The target is a Peroxin/Ferlin domain-containing protein from Meyerozyma.

Target sequence: MATACDYIVEYQRGFKFFGIPLYSQRSLIPFADPSEFETLGGRKLLLSYGSIQNYPLPDLDWNWDWERWYVLMTDSVDDQGWMYAGWSGWSSKYRLGTGIRRRIWVRRRRRGSAADSTSTASLLADAGQTNK

Starting minibinder: GKSAEELLKELIKNFDVSEKDAKELIKRFREFLKKLKEAKKNGDFSGLLAEKLLEEFEKKYEDVISAFGPYNKNIIKIMKEMYKKLQ

This is the structural model for those sequences.
């Protein structure tokens, strides 16, 4: 199949104070905490301007199928998509003292659209001319 | 010298907090302080008891200080300034 999903794990350090989340990537502790962005496998991602919008496609044969990243919403996250570090792993429930939360972003890409065409330059020119 | 609210505003700057959430946090903090002041006004011995309970709270959360890393001191300082205002 010519489709695949990419995943980005976002980490933050912080806590809730009077029920309001006070978290940031700047609060992550080097060597003790995860990087602000990682793959699902734990590989560190260095994204330009700290933005998931700058996550690259694997090569020119791929295009984004979805126009944006979505937060992965499962039964294991809170209503904003966050998981909190807990005793036995990750939990949807906040607990004082854990310090770390994460959420997962997902975006679908498709292979072989305009780049697989025998008229790739023509297709790219048409898209550039007809779209805002 | 800084008040508890000023310390809280400084603490907030270290985080990615929306303007809406920052305003809500400050609002909740002010409401909490108002309720503590009213409780003290209604019974002076109740204020002394609240101060003793805060000291016990600080003792029990000594382990939590290490769990919050660089912000544990800020939280303790905010709580101490709150209790000065209740005197």
């Amino acid at each position: 199949m010519a489709t695949a999903c990419d995943y980005i794990v976002e980490y933050q350090r912080g806590f809730k104070f009077f029920g309001i989340p006070l978290y940031s990537q700047r609060s992550l502790i080097p060597f003790a905490d995860p990087s602000e962005f990682e793959t699902l496998g734990g590989r560190k991602l260095l994204l330009s301007y700290g933005s998931i919008q700058n996550y690259p496609l694997p090569d020119l044969d791929w295009n984004w199928d979805w126009e944006r990243w979505y937060v992965l919403m499962t039964d294991s996250v809170d209503d904003q998509g966050w998981m909190y570090a807990g005793w036995s792993g990750w939990s949807s429930k906040y607990r004082l003292g854990t310090g770390i939360r994460r959420r997962i972003w997902v975006r679908r890409r498709r292979r072989g659209s305009a780049a697989d065409s025998t008229s790739t330059a023509s297709l790219l020119a048409d898209a550039g001319q007809t779209n805002k | 010298g800084k008040s508890a609210e000023e310390l809280l505003k400084e603490l907030i700057k270290n985080f990615d907090v929306s303007e809406k959430d920052a305003k809500e946090l400050i609002k909740r903090f002010r409401e909490f302080l108002k309720k503590l002041k009213e409780a003290k006004k209604n019974g002076d011995f109740s204020g002394l008891l609240a101060e003793k309970l805060l000291e016990e709270f600080e003792k029990k959360y000594e382990d939590v200080i290490s769990a919050f890393g660089p912000y544990n001191k800020n939280i303790i300082k905010i709580m101490k300034e709150m209790y000065k205002k209740l005197q």

Every complex we discuss is a computed model, and every binding outcome is a prediction drawn from those models rather than a measurement.

## Trial 1: L25M

We begin with L25M, in the binder's second helix, and in silico it performs about as well as the starting design. The leucine sits against target F17, F18, I20 and L22. Methionine loses F18 but keeps the others, so a flexible hydrophobic side chain of similar size seems acceptable here. Elsewhere, binder L11 and F57 gain hydrophobic contacts, while hydrogen bonds to target S24 and S27 and packing on L96 disappear. The starting design remains our template, the best design so far.

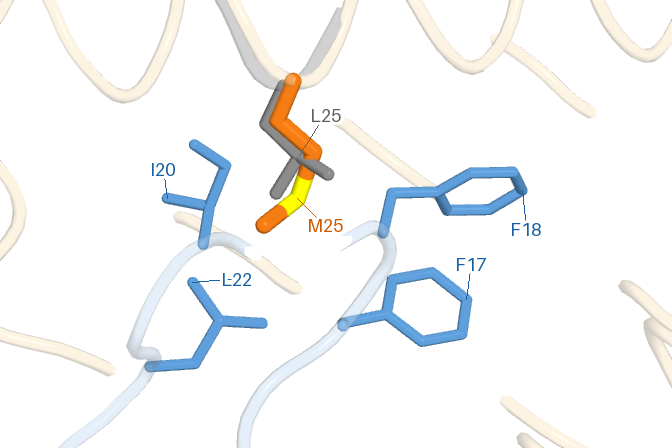
L25M, with the old side chain in gray, the new one in orange, and target F17, F18, I20 and L22 in blue. The close-ups each come from a single predicted structure, whose polar contacts are dashed; some don't hold up in repeat predictions, and the text doesn't count them.

## Trial 2: F15H

Next comes F15H, in the loop after the binder's first helix. It underperforms in silico by a wide margin. Binder F15 rests against the target's own F15, along with L22 and Y23, whereas the histidine variant cannot be placed reliably on the target. Histidine is still a ring, but a smaller and more polar one, which probably suits these greasy neighbors poorly.

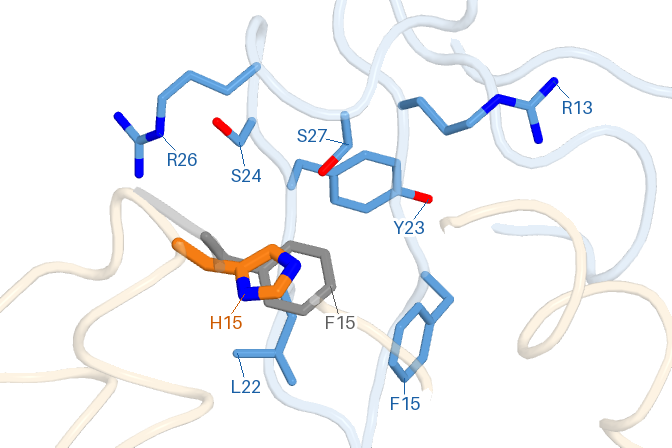
Binder replacement F15H, shown with target residues including F15, L22 and Y23.

## Trial 3: L25W

Back in the second helix, L25W falls far below the template in silico. Where leucine nestles among target F17, F18, I20 and L22, tryptophan yields no convincing complex. Recall that methionine is tolerated. All three are hydrophobic, so the likely difficulty is finding room for a large, rigid ring system.

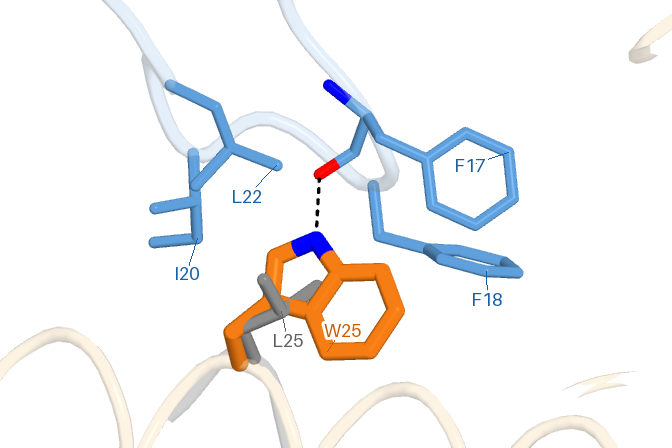
L25W among target F17, F18, I20 and L22.

## Trial 4: N14D

With N14D, at the end of the first helix, performance in silico is essentially unchanged. Binder N14 uses its backbone to hydrogen-bond with target S24 and R26, and aspartate retains the bond to R26. You might expect the new negative charge to form a salt bridge with that arginine, but none appears. We keep the asparagine.

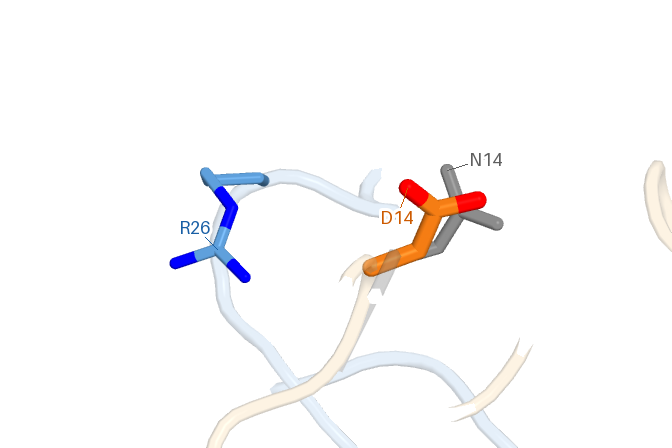
N14D beside target R26.

## Trial 5: K13E, D16H, R28V, P70M

Now K13E, D16H, R28V and P70M arrive together, and the variant underperforms severely in silico, with no dependable binding pose. In the template, binder D16 pairs backbone to backbone with target Y23 and forms a salt bridge with R26. Binder R28 lies against target F18 and I20 and hydrogen-bonds to the F18 backbone. Histidine lacks the negative charge, and valine's side chain cannot donate that hydrogen bond. Since binder K13 only grazes the target and P70 has no stable contact, positions 16 and 28 are the likelier causes, though neither is tested alone.

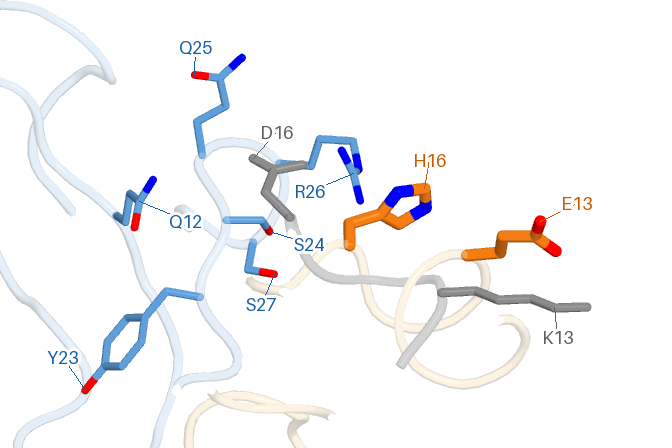
D16H and K13E laid onto the template's pose, with target residues including Y23, S24 and R26.

## Trial 6: L8E

The first-helix replacement L8E underperforms the template in silico. Leucine leans on target F17, while glutamate finds no lasting partner and the binder shifts. Binder F15 loses target F15, and binder D16 gains a hydrogen bond to target Q12 but lands near the like-charged E10. A charge seems a poor substitute for hydrophobic packing here, with effects that spread across the interface.

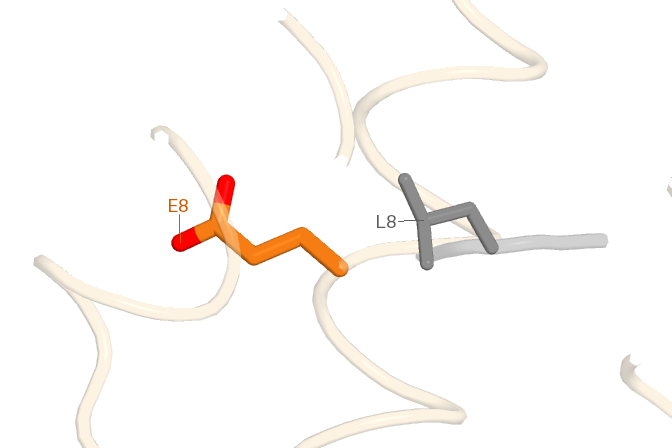
L8E, with the old binder laid onto the new pose and no target residue near enough to draw.

## Trial 7: S66L

In the third helix we have S66L, which outperforms the template in silico. Neither serine nor leucine touches the target consistently in this comparison. Elsewhere, binder L11 picks up target F17 and L22, and binder F57 picks up F17, while hydrogen bonds to target S24 and S27 and packing on L96 are lost. It is tempting to credit the new packing, but the same exchange accompanies L25M without any benefit, so the contacts do not settle the cause. S66L becomes part of the template.

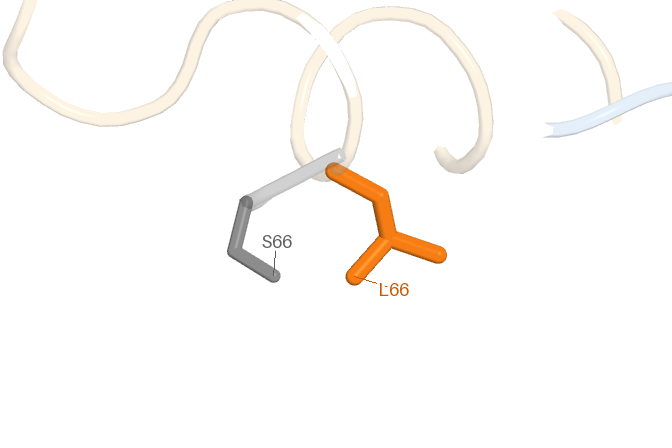
S66L, with no target residue close enough to show.

## Trial 8: N14D, F57Y, F68L, I76V

Against this new template, the combination of N14D, F57Y, F68L and I76V underperforms in silico. In the third helix, binder F57 touches target F17 and F18, and tyrosine gives up both. Binder F68 spans target R13, G14 and F15, while leucine reaches only F15. Position 14 keeps its backbone bond to target R26, and position 76 has no stable contact either way. Binder L11 and K60 also leave target F17, although I75 arrives there. Poorer coverage of that ring may matter, but we cannot single out one replacement.

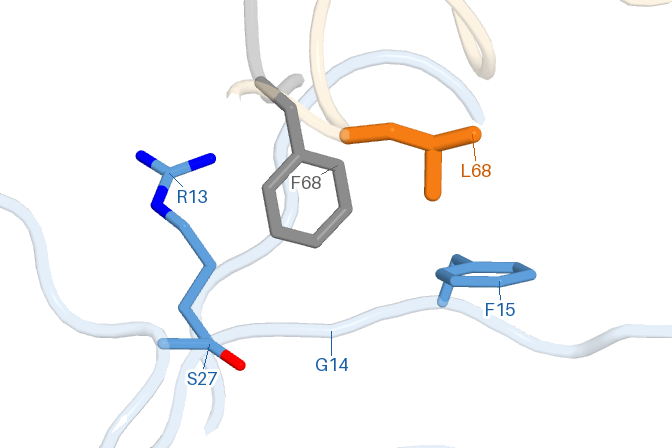
F68L with target R13, G14, F15 and S27.

## Trial 9: F32Y, V64A, F68L, Y83K

Taken together, F32Y, V64A, F68L and Y83K outperform the template in silico. Position 32 keeps an aromatic ring on target F18. Positions 64 and 68 both shrink yet still touch target F15, and position 83, in the fourth helix, has no regular partner before or after. Binder M79 now reaches target F15, and binder N72 hydrogen-bonds to the backbone of target S27, while binder F15 and V17 give up some packing.

Perhaps the smaller side chains let neighbors settle closer. But F68L also appears in the previous trial, so the credit belongs to the set. All four replacements are carried forward.

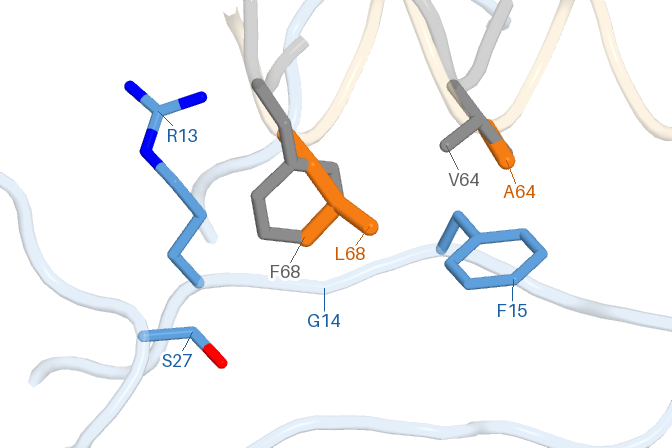
F68L and V64A near target R13, G14, F15 and S27.

## Trial 10: Y71R

Y71R, in the loop between the third and fourth helices, runs about level with the template in silico. Tyrosine lies against target I29 and P30, which arginine merely brushes. That packing apparently contributes little, and the template keeps Y71.

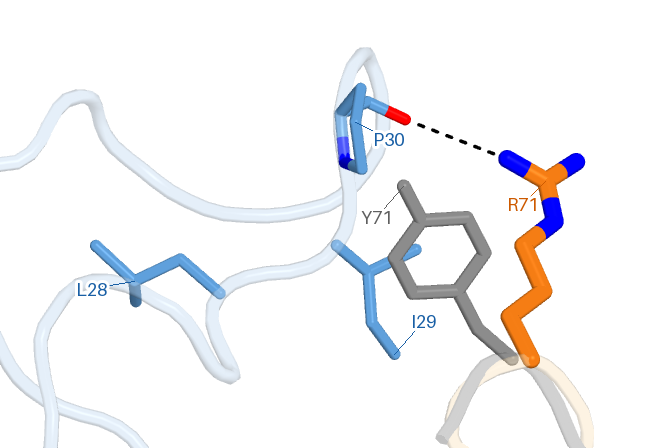
Y71R alongside target L28, I29 and P30.

## Trial 11: F15V, E24V, L25V, Y32A

The variant carrying F15V, E24V, L25V and Y32A underperforms heavily in silico, and no credible pose emerges. Consider what these binder residues do in the template: F15 covers target L22 and Y23, E24 touches I20, L25 sits among F17, F18, I20 and L22, and Y32 meets F18. Every replacement is hydrophobic, but every one is shorter. They probably fail to reach their partners, although their individual shares are unknown.

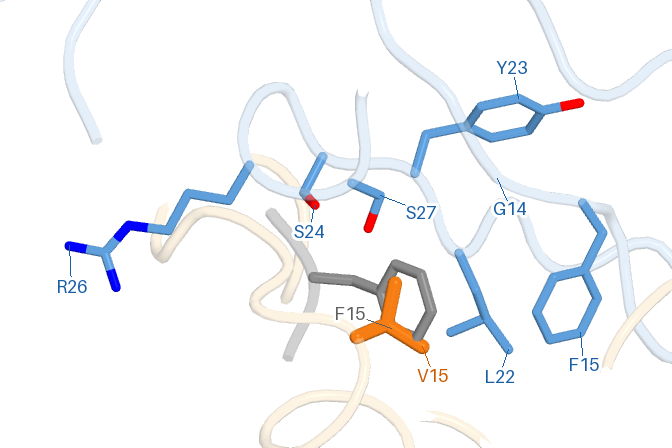
Binder replacement F15V, with target residues including F15, L22 and Y23.

## Trial 12: L11K, D16E, D21E, A67Q

Here we have L11K, D16E, D21E and A67Q, which greatly underperform in silico and leave the binder's placement uncertain. Lysine puts a charge where binder L11 meets target F17 and L22. The glutamates preserve charge but lengthen D16, the partner of target R26, and D21, which touches target I20. Glutamine adds bulk at A67, whose backbone bonds to target R13. The charge on a hydrophobic patch is a natural suspect, but any of these could contribute.

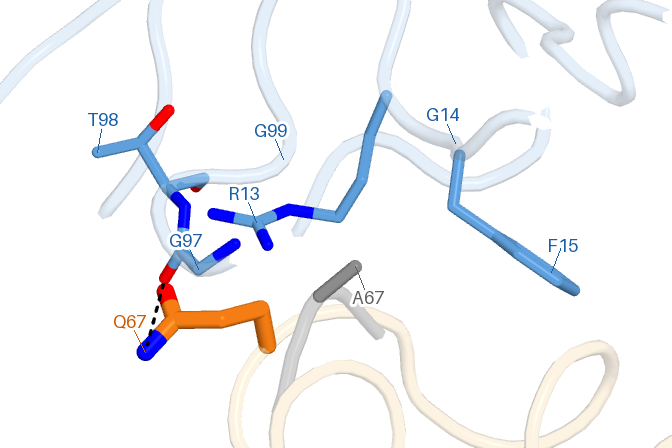
A67Q with target R13 through F15 and G97 through G99.

## Trial 13: N14D

N14D returns on its own, and on the current template it underperforms in silico. The backbone bond to target R26 survives again. Farther away, binder L11 loses target F17 and L22, and binder R28 loses I20, while binder Y61 and I75 gain contacts. Because the same replacement is neutral in trial 4, its cost seems to depend on the surrounding design, perhaps through this rearranged packing.

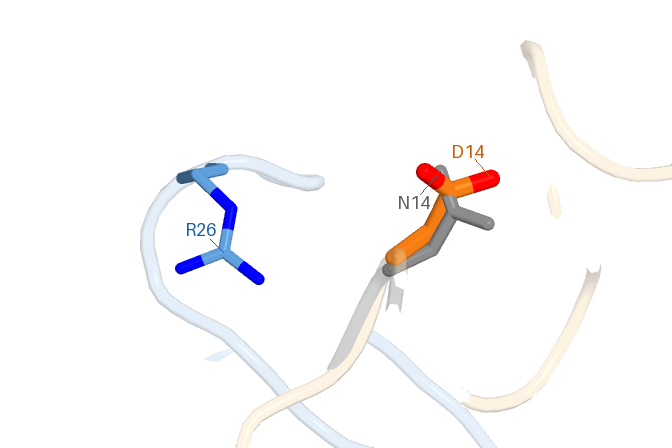
N14D and target R26.

## Trial 14: I78L

In the fourth helix, I78L underperforms the template in silico. Isoleucine has no persistent contact with the target, whereas leucine reaches target F17, and binder L68 also gains target G14. These contacts do not explain the decline. Notice that touching more of the target does not guarantee better predicted binding.

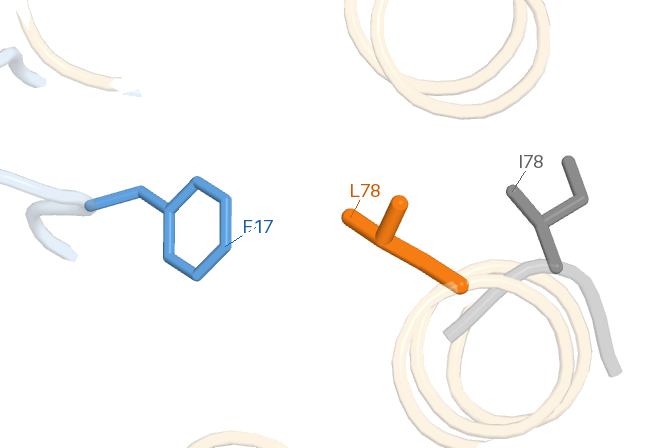
I78L near target F17, with the old binder laid onto the new pose.

## Trial 15: K52E

K52E reverses a charge in the third helix and makes no appreciable difference in silico. Neither side chain engages the target in a sustained way, which is consistent with a position that accepts either charge. The template stays as it is.

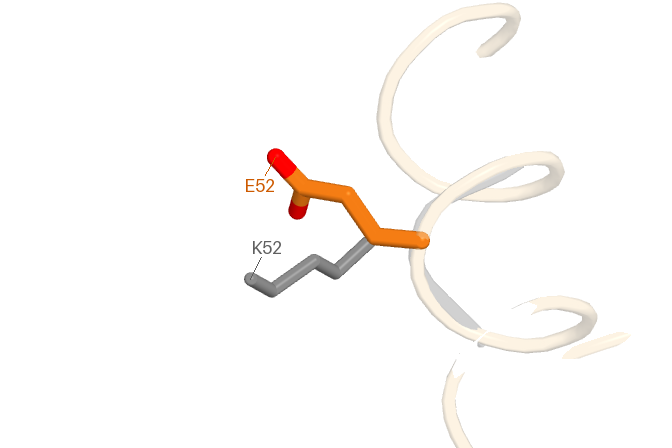
K52E, with no target residue within drawing distance.

## Trial 16: D21V, A67N, L68Y, M82Y

With D21V, A67N, L68Y and M82Y, the design underperforms drastically in silico and has no trustworthy pose. In the template, binder L68 and M82 rest on target F15 and F17, respectively, while D21 touches target I20 and the A67 backbone bonds to target R13. The tyrosines might crowd the interface or bury their hydroxyl groups. Earlier templates accommodate phenylalanine at 68, so a ring there is not inherently a problem, and the cause remains unresolved.

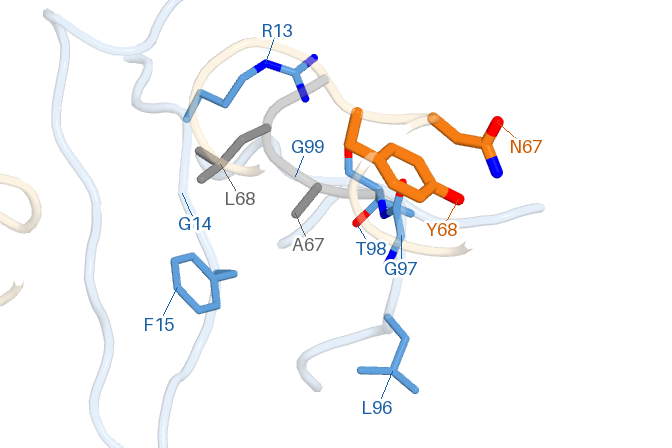
L68Y and A67N laid onto the template's pose, with target residues including R13, F15 and L96.

## Trial 17: L54K

The third-helix replacement L54K roughly matches the template in silico. Neither leucine nor lysine holds a contact with the target, which may be why a charge is tolerated here but costly at binder L8. The replacement is not carried forward.

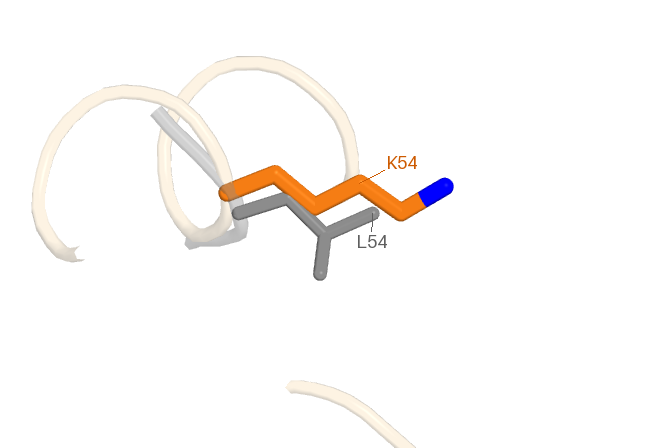
L54K, with no target residue near enough to appear.

## Trial 18: Y32F, F57Y, K60N, M79F

Combining Y32F, F57Y, K60N and M79F gives a design that underperforms in silico. Much of the packing persists: position 32 on target F18, position 57 on F17 and F18, and position 79 on F15 and F17. Asparagine at 60 keeps target F17 and trades packing on F18 for a hydrogen bond to its backbone. Binder F15 regains target F15, but binder N72 loses its hold on target S27. That loss may matter, as may F57Y, which also features in trial 8, but neither is isolated.

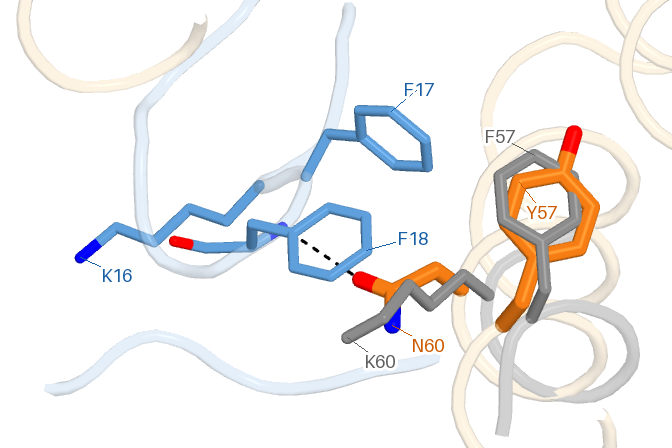
K60N and F57Y with target K16, F17 and F18.

## The resulting design

The best design overall comes from trial 9. It carries F32Y, V64A, S66L, F68L and Y83K, outperforms the starting design in silico, and has a confidently predicted interface.

Final sequence: GKSAEELLKELIKNFDVSEKDAKELIKRFREYLKKLKEAKKNGDFSGLLAEKLLEEFEKKYEDAILALGPYNKNIIKIMKEMKKKLQ

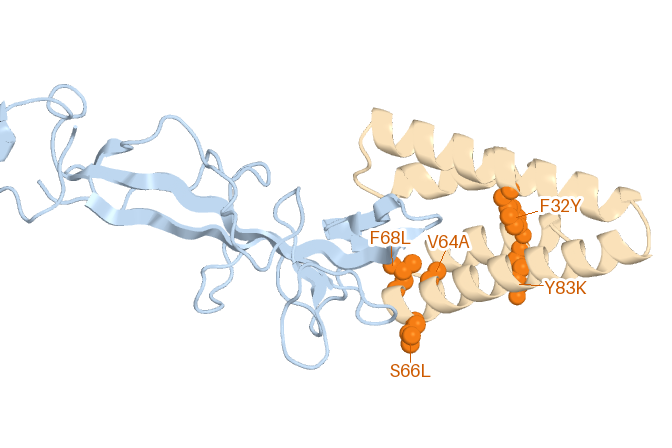
The whole final complex, with the target in pale blue, the binder in pale orange, and side chains that differ from the start as orange spheres.

So what does this target want? The predictions favor a closely fitted hydrophobic surface around target F15, F17, F18, I20 and L22. The clearest evidence supports an aromatic, nonpolar side chain at binder position 15, a medium-sized hydrophobic one such as leucine or methionine at 25, and leucine over a charged residue at 8. Binder L11, F29, Y32, F57, M79 and M82 extend that surface, and the compact A64 and L68 suit target F15, at least within the set that introduces them.

Around this patch, the favored model keeps an aspartate at binder 16 for target R26, an arginine at 28 for the backbone of target F18, and an asparagine at 72 for the backbone of target S27, though none is tested alone. The predictions also prefer leucine at 66, isoleucine at 78 and, in the final design, asparagine at 14, for reasons the contacts leave unclear.

What they disfavor is charge or polarity in place of the central hydrophobic side chains, excess bulk at binder 25, and shortening several packing residues at once. Charge changes are tolerated at binder 52 and 54, which have no lasting contact with the target, but they bring no predicted gain.